User: Which surface of the target, a bacterial DUF4256 domain-containing protein, does this nanobody cover?
Target: MEITGGEPDVVGHDKEKGEYIFYDRSAESPKGRRSVCYDREGLESRKKHKPENDAIDMATAMGIELLTEEQYRALQKLENFDMKTSSWVQTPSDIRELGGALFCDCRFGHVFVYHNGAESYYAARGFRGSLRV
Starting nanobody: QVQLQESGGGLVQAGGSLRLSCAASGSISNIQIMGWYRQAPGKQRELVAAITNDGSAIYANSVKGRFTISRDNAANTVYLQMNSLKPEDTAVYYCNVDRRSGDSENQEYWGQGTQVTVSS

Predicted structure:
């Protein structure tokens, strides 16, 4: 769980399904989980300056799922994070089929949802996930 | 507009239980997150618990293991089961709802609050 320097913690429980939900509560995504495209297709669509990996493949290898926008907003109610970094979130299929992907951050005390091409990446953009056990 | 009506507060002995309910009415389409905050006299309002449409729940550390949030999406109602109550849980409890109002924006709505008093 901590290969990329994340800080998981149990913050949720689905009592009816008997599952605990571990969320990444790190204040900022670590360097090992930033500078990534959204997914493999986005990464492979680039002709130059490809990063080494993408958020979806990394999350899968870590055994986690990206947060949904709803989960992201709910987690921000507990305490603010991503005040310097940003995080890819699960992108609805209709947006992704048109080439886009969504990411979130917290600026000025507000949660923002943004879009960019799934092939895009920036040094401050990473991802966050949840693990159900 | 979303109107929120809390119920279930009251006076209870330490170690006891209460169940809060909050029903949403009005423009209730696209409610994403329902939850509970609390505010004790002289303190800041703080999140107690929140739950997404798909049932993902989040709790403050101070209530983990003692409180359970749930929601009935058909009734647009959120519940807070409060067990093993402590005097420190004494506060006005507020229902809070996030409703999607546009592509990327949510609007927050608040109930009037219900008093929970835990005697020692």
């Amino acid at each position: 769980m901590e290969i990329t320097g994340g800080e998981p913690d149990v913050v949720g429980h689905d009592k009816e399904k008997g599952e605990y939900i571990f969320y990444d509560r790190s204040a900022e995504s670590p360097k090992g989980r930033r500078s990534v495209c959204y997914d493999r297709e986005g990464l492979e669509s680039r002709k130059k300056h490809k990063p080494e990996n993408d958020a979806i493949d990394m999350a899968t290898a870590m055994g986690i799922e990206l947060l949904t926008e709803e989960q992201y907003r709910a987690l921000q109610k507990l305490e603010n994070f991503d005040m310097k970094t940003s995080s890819w979130v699960q992108t609805p299929s209709d947006i992704r089929e048109l080439g886009g992907a969504l990411f979130c951050d917290c600026r000025f005390g507000h949660v923002f949802v943004y879009h960019n091409g799934a092939e895009s990446y920036y040094a401050a953009r990473g991802f966050r996930g949840s693990l159900r056990v | 507009q979303v109107q929120l009506q809390e119920s279930g507060g009251g006076l209870v002995q330490a170690g006891g239980s209460l169940r809060l309910s909050c029903a949403a009415s009005g423009s209730i389409s696209n409610i994403q997150i329902m939850g509970w905050y609390r505010q004790a006299p002289g303190k800041q309002r703080e999140l107690v618990a929140a739950i997404t449409n798909d049932g993902s729940a989040i709790y403050a550390n101070s209530v983990k293991g003692r409180f359970t949030i749930s929601r009935d999406n058909a009734a647009n109602t959120v519940y807070l089961q409060m067990n093993s109550l402590k005097p420190e849980d004494t506060a006005v409890y507020y229902c809070n709802v996030d409703r999607r109002s546009g592509d990327s924006e949510n609007q927050e709505y608040w109930g009037q609050g219900t008093q929970v008093t835990v005697s020692s």

Expert: Mainly the target's helical face from Glu69 to Leu78, plus strand residues Val10, Val11 and Arg132. Numbering is sequential along each chain. All structures and binding outcomes here are computed, not measured.

User: If we introduce p.Gln32Leu and p.Glu108Ser, should we expect the binder to improve?

Expert: No, expect a decline. In the starting binder, CDR1 Gln32 rests against target Glu70, and CDR3 Glu108 forms a salt bridge with target Lys77. The variant has no reliable predicted placement. Losing that charge pair may matter, but either mutation could be responsible.

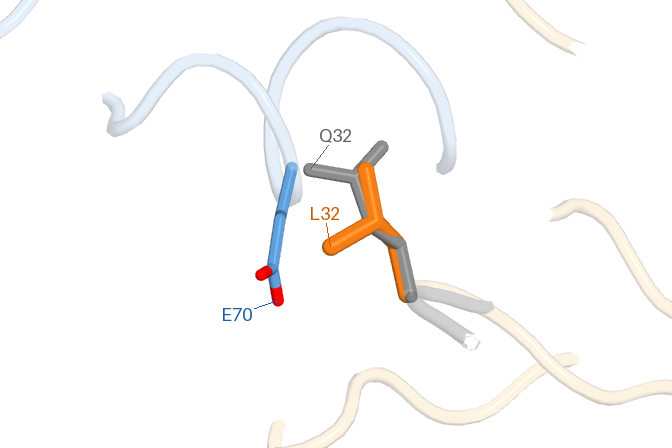
p.Gln32Leu near target Glu70, overlaid on the earlier pose, with the old side chain gray, the new orange and target residues blue. In every panel, a dashed line is a polar contact in that particular model; the text counts only contacts that most of the models share.

User: With p.Thr52Leu and p.Ala57Asp, would binding suffer?

Expert: No, predicted binding improves. In CDR2, Thr52 lies against target Glu70, while the larger Leu52 also reaches Gln71 and Ala74. Ala57 only grazes the target, whereas Asp57 hydrogen-bonds to the backbone of target His13 and pairs with Lys15. Binder Ser56 trades its hydrogen bond to target Gln71 for contact with Asp14. Fuller packing and the new polar contacts may both help. This becomes the best design so far.

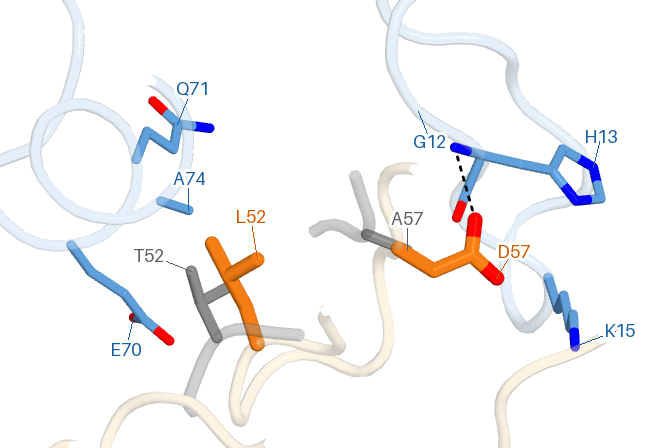
p.Thr52Leu and p.Ala57Asp with target His13, Lys15, Glu70, Gln71 and Ala74.

User: Do p.Ser56Leu and p.Asp98Gly raise, lower or preserve binding?

Expert: They lower it sharply in the prediction, leaving no dependable arrangement. Leucine may crowd target Asp14, where Ser56 sits, and glycine removes the salt bridge from CDR3 Asp98 to target Lys77.

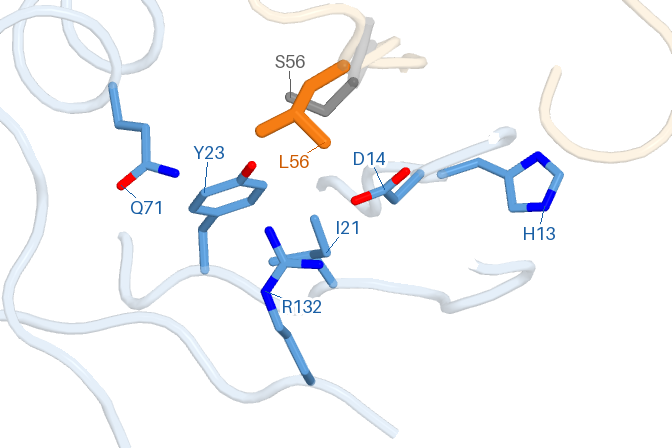
p.Ser56Leu among target His13, Asp14, Tyr23, Gln71 and Arg132.

User: Is the binder improved by p.Leu52Ser, p.Asn53Asp, p.Tyr59Asp and p.Asn96Asp?

Expert: It appears not; predicted binding is far worse, and the docking is uncertain. CDR2 Asn53 and Tyr59 make little contact, but serine likely forfeits Leu52's packing. Replacing CDR3 Asn96, which hydrogen-bonds to target Lys77, with an acid looks complementary, yet its own effect is hidden among the others.

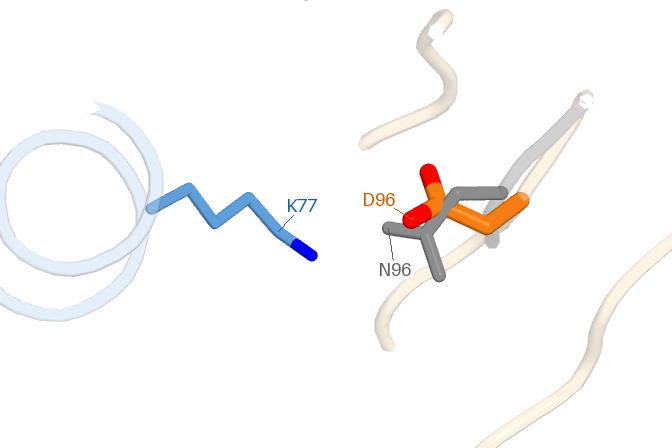
p.Asn96Asp near target Lys77, overlaid on the earlier pose.

User: Is the variant with p.Asp98Tyr and p.Arg100Phe an upgrade or a downgrade?

Expert: A large predicted downgrade. In CDR3, Asp98 pairs with target Lys77 and Arg100 with target Glu69. Neutral rings cannot form those salt bridges, which may be why no convincing complex emerges.

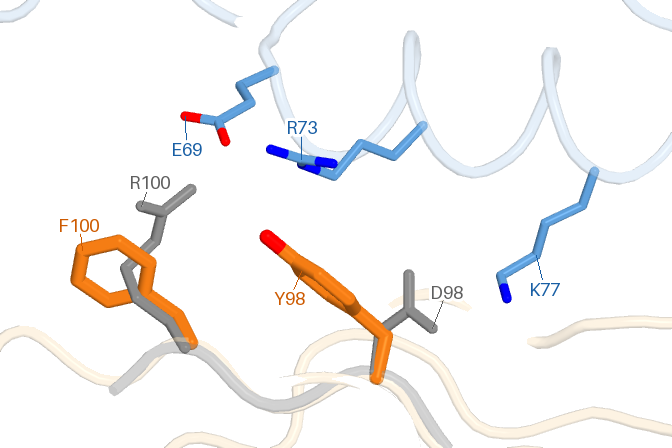
p.Asp98Tyr and p.Arg100Phe near target Glu69, Arg73 and Lys77, overlaid on the earlier pose.

User: Are p.Asp57Glu and p.Ile58Phe expected to increase affinity?

Expert: No; a large decrease is expected, with the binder's position unresolved. Glutamate keeps Asp57's charge, but its extra length may spoil the fit at target His13 and Lys15. Phenylalanine may also be too bulky where CDR2 Ile58 meets target Ala74.

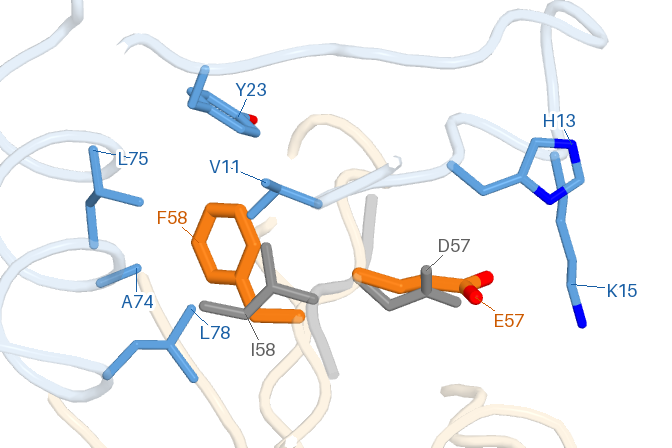
p.Asp57Glu and p.Ile58Phe with target His13, Lys15, Tyr23, Ala74 and Leu75.

User: Should we expect improvement from p.Asn53Tyr, p.Asp54Pro, p.Tyr59Leu and p.Asp98Tyr?

Expert: No, expect a steep decline and no trustworthy placement. Binder Asn53 and Tyr59 have little contact to lose, but CDR2 Asp54 pairs with target Arg132 and Asp98 with target Lys77. Both charges disappear, and proline may also distort the loop.

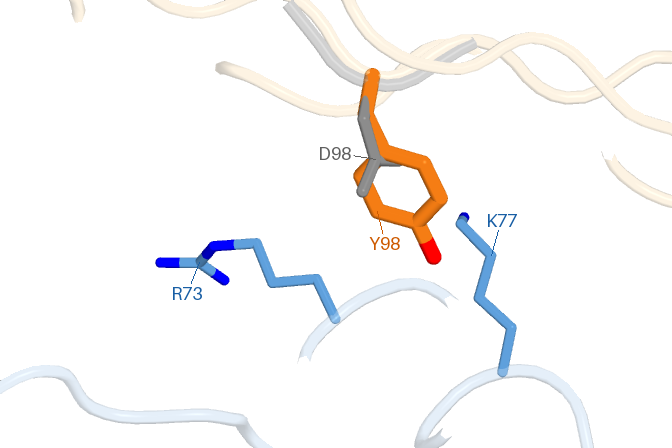
p.Asp98Tyr near target Arg73 and Lys77, overlaid on the earlier pose.

User: If p.Gln32Arg and p.Ser104Arg are made, does binding suffer?

Expert: No, it is predicted to improve. Gln32 by now only brushes target Glu70, while Arg32 lies against it and forms a salt bridge. CDR3 Ser104 has no stable contact, while Arg104 pairs with target Glu69. Positive charge plausibly suits this acidic end of the helix. Both mutations enter the best design so far.

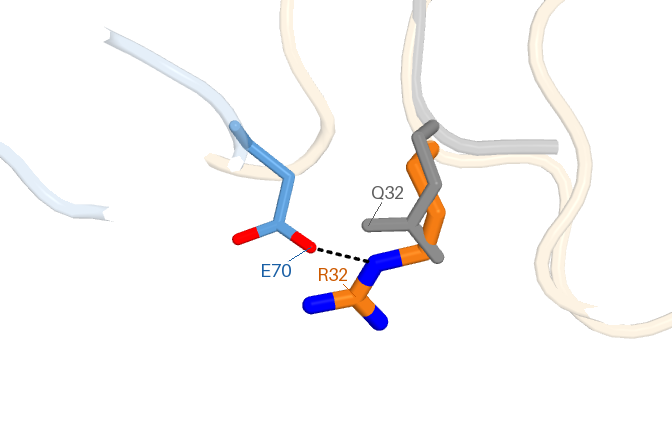
p.Gln32Arg beside target Glu70.

User: Do p.Asn53Ser, p.Tyr59Leu, p.Gly102Pro and p.Gln107Glu raise, lower or preserve binding?

Expert: They raise it, by prediction. Unlike Asn53, the small Ser53 hydrogen-bonds to target Glu70, through both backbone and side chain. Position 59 loses its faint contact, and CDR3 positions 102 and 107 have no lasting contact before or after. Binder Arg32 and Arg104 slip from their partners. Ser53 offers the clearest explanation, but is not tested alone. All four mutations carry forward.

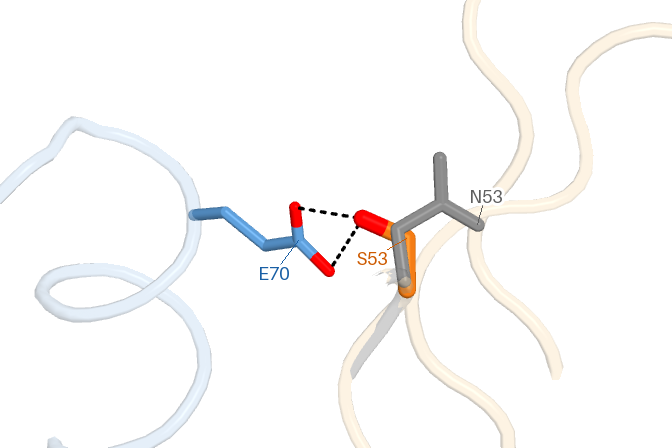
p.Asn53Ser beside target Glu70.

User: Do p.Asp57Lys, p.Asp98Tyr, p.Arg100Phe and p.Arg104Ala improve the binder?

Expert: It appears not; predicted binding worsens greatly, with no credible docking. Although Arg104 has no persistent partner now, the other mutations remove salt bridges to target Lys15, Lys77 and Glu69. Binder Lys57 might also repel target Lys15.

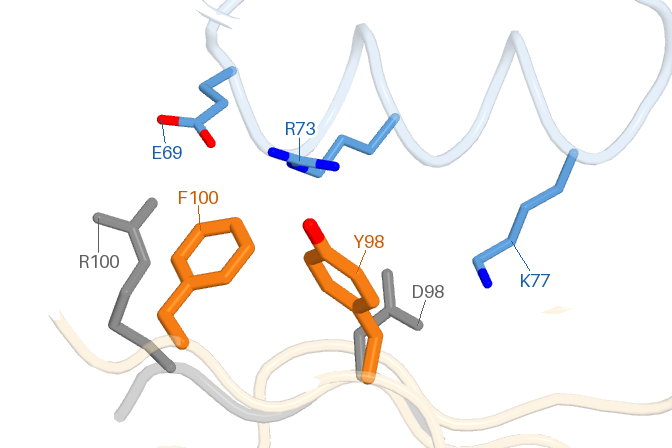
p.Asp98Tyr and p.Arg100Phe near target Glu69, Arg73 and Lys77, overlaid on the earlier pose.

User: Are p.Arg32Trp and p.Ser53Thr an upgrade or a downgrade?

Expert: Neither; the prediction is a sideways move. Trp32 lies against target Glu69 and Glu70, where Arg32 has only glancing contact. Thr53 keeps serine's hydrogen bonds to Glu70 and adds packing. The extra contact brings no clear gain, so the best design so far stands.

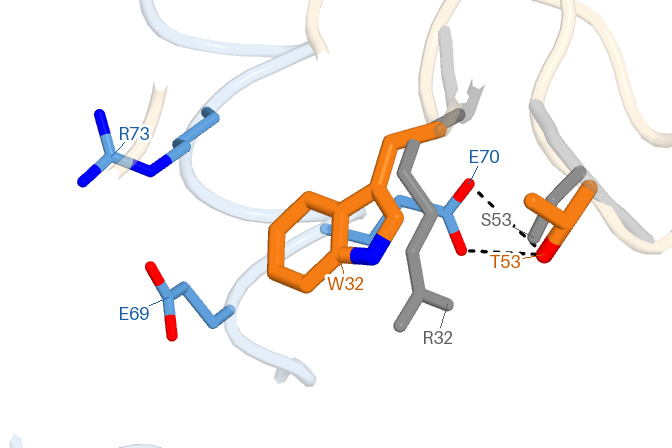
p.Arg32Trp and p.Ser53Thr with target Glu69, Glu70 and Arg73.

User: Is affinity expected to rise with p.Arg32Glu, p.Ile33Tyr, p.Ser53Leu and p.Asp98Ser?

Expert: No; a large drop is expected, and the complex is poorly defined. Glu32 puts an acid near target Glu70, Leu53 lacks serine's hydroxyl, and Ser98 cannot form a salt bridge with target Lys77. Tyrosine may also overfill the spot where CDR1 Ile33 meets target Glu70, Arg73, Ala74 and Lys77.

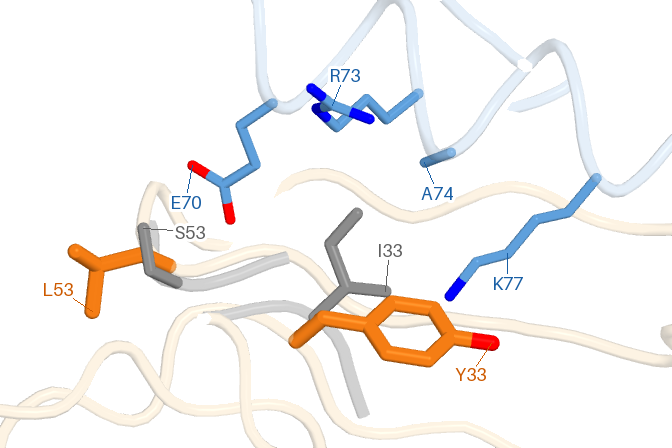
p.Ile33Tyr and p.Ser53Leu with target Glu70, Arg73, Ala74 and Lys77.

User: If we introduce p.Asp54Tyr, p.Ile58Pro, p.Arg100Ser and p.Arg104His, should the binder improve?

Expert: No, expect a major decline, without a reliable placement. Arg104 has little contact to lose, and removing Asp54 could ease repulsion from target Asp14. But the salt bridges from Asp54 to target Arg132 and from Arg100 to target Glu69 go, and proline probably disturbs Ile58's fit against target Tyr23, Ala74 and Leu75.

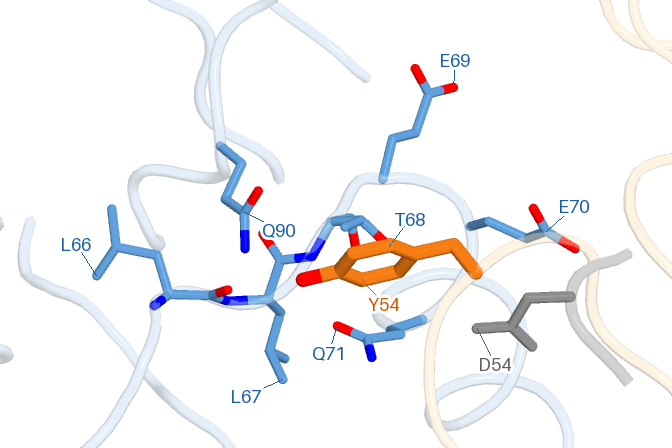
p.Asp54Tyr with target Thr68, Glu69, Glu70 and Gln71, overlaid on the earlier pose.

User: Would binding suffer with p.Asp98Leu and p.Asn106Arg?

Expert: Yes, predicted binding suffers badly, and the docking is doubtful. Leucine removes Asp98's pairing with target Lys77. CDR3 Asn106 rests against target Arg73, so arginine there may bring like charges together.

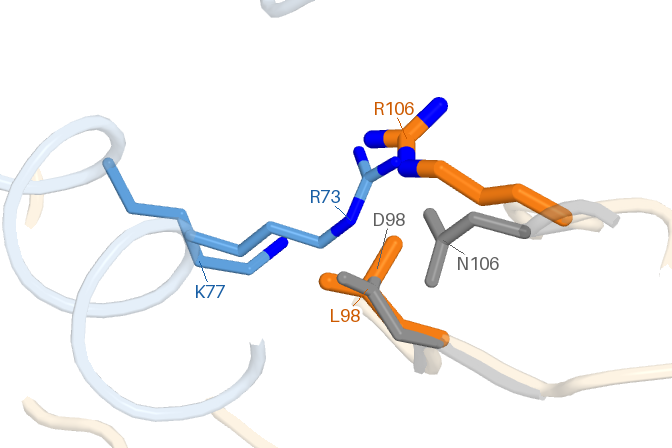
p.Asp98Leu and p.Asn106Arg near target Arg73 and Lys77, overlaid on the earlier pose.

User: Do p.Leu52Phe and p.Arg104Gln raise, lower or preserve binding?

Expert: They lower predicted binding greatly, leaving the binder's position unclear. Arg104 has no consistent contact, so suspicion falls on phenylalanine being too large for Leu52's place against target Glu70, Gln71 and Ala74. Losing arginine's charge could still contribute.

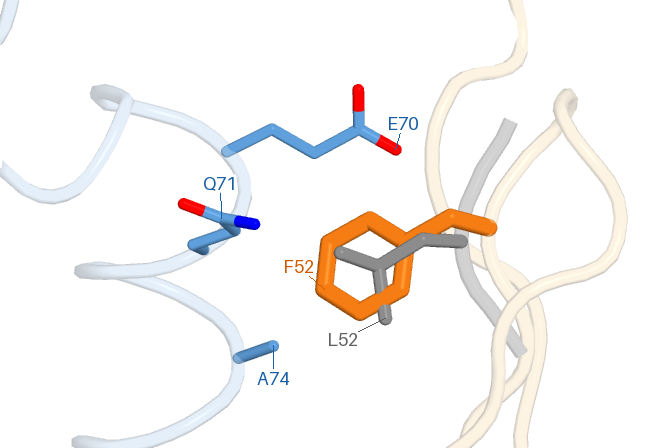
p.Leu52Phe with target Glu70, Gln71 and Ala74.

User: Is the binder improved by p.Leu52Gly and p.Glu108Tyr?

Expert: It appears not; predicted binding is much worse, with no well-supported complex. Glycine strips away Leu52's side-chain packing on the helix, and tyrosine cannot keep Glu108's salt bridge to target Lys77. Either loss could explain it.

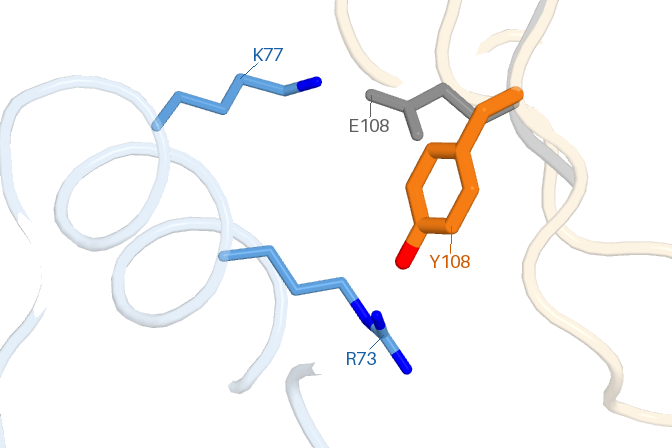
p.Glu108Tyr near target Arg73 and Lys77, overlaid on the earlier pose.

User: Which design is best overall?

Expert: The one carrying p.Gln32Arg, p.Thr52Leu, p.Asn53Ser, p.Ala57Asp, p.Tyr59Leu, p.Gly102Pro, p.Ser104Arg and p.Gln107Glu. Its modelled interface is confident, and its predicted binding is far better than the start's.
Final nanobody: QVQLQESGGGLVQAGGSLRLSCAASGSISNIRIMGWYRQAPGKQRELVAAILSDGSDILANSVKGRFTISRDNAANTVYLQMNSLKPEDTAVYYCNVDRRSPDRENEEYWGQGTQVTVSS

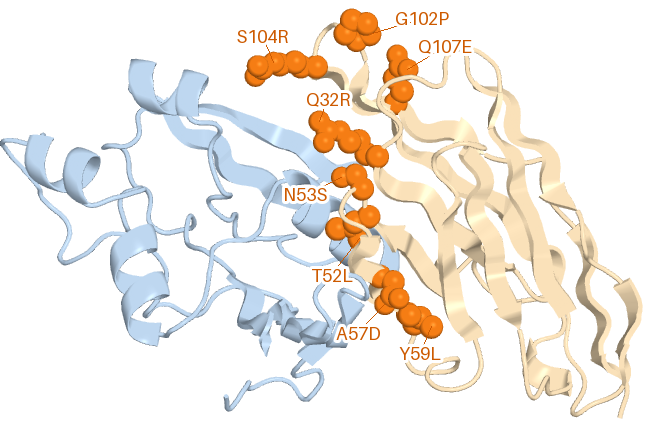
The whole final complex, target pale blue and binder pale orange, with side chains that differ from the start as orange spheres.

User: What does this target want from a binder?

Expert: The predictions favor medium-sized aliphatic side chains around target Ala74, supplied by binder Ile33, Leu52 and Ile58, with matched charges nearby. Binder Asp98 and Glu108, joined by polar Asn96, hold target Lys77, and Arg100 pairs with target Glu69. Binder Asp54 meets target Arg132, while Asp57 engages target His13 and Lys15. A small hydroxyl side chain at binder position 53 suits target Glu70, and position 32 accommodates arginine or tryptophan.

The predictions disfavor removing those salt bridges, especially Asp98's, since every variant lacking it fares far worse. They also argue against aromatic rings at binder positions 33, 52 and 58, very small residues at 52, and like charges facing target Lys15, Glu70 or Arg73. Because every variant combines mutations, each of these preferences remains an inference.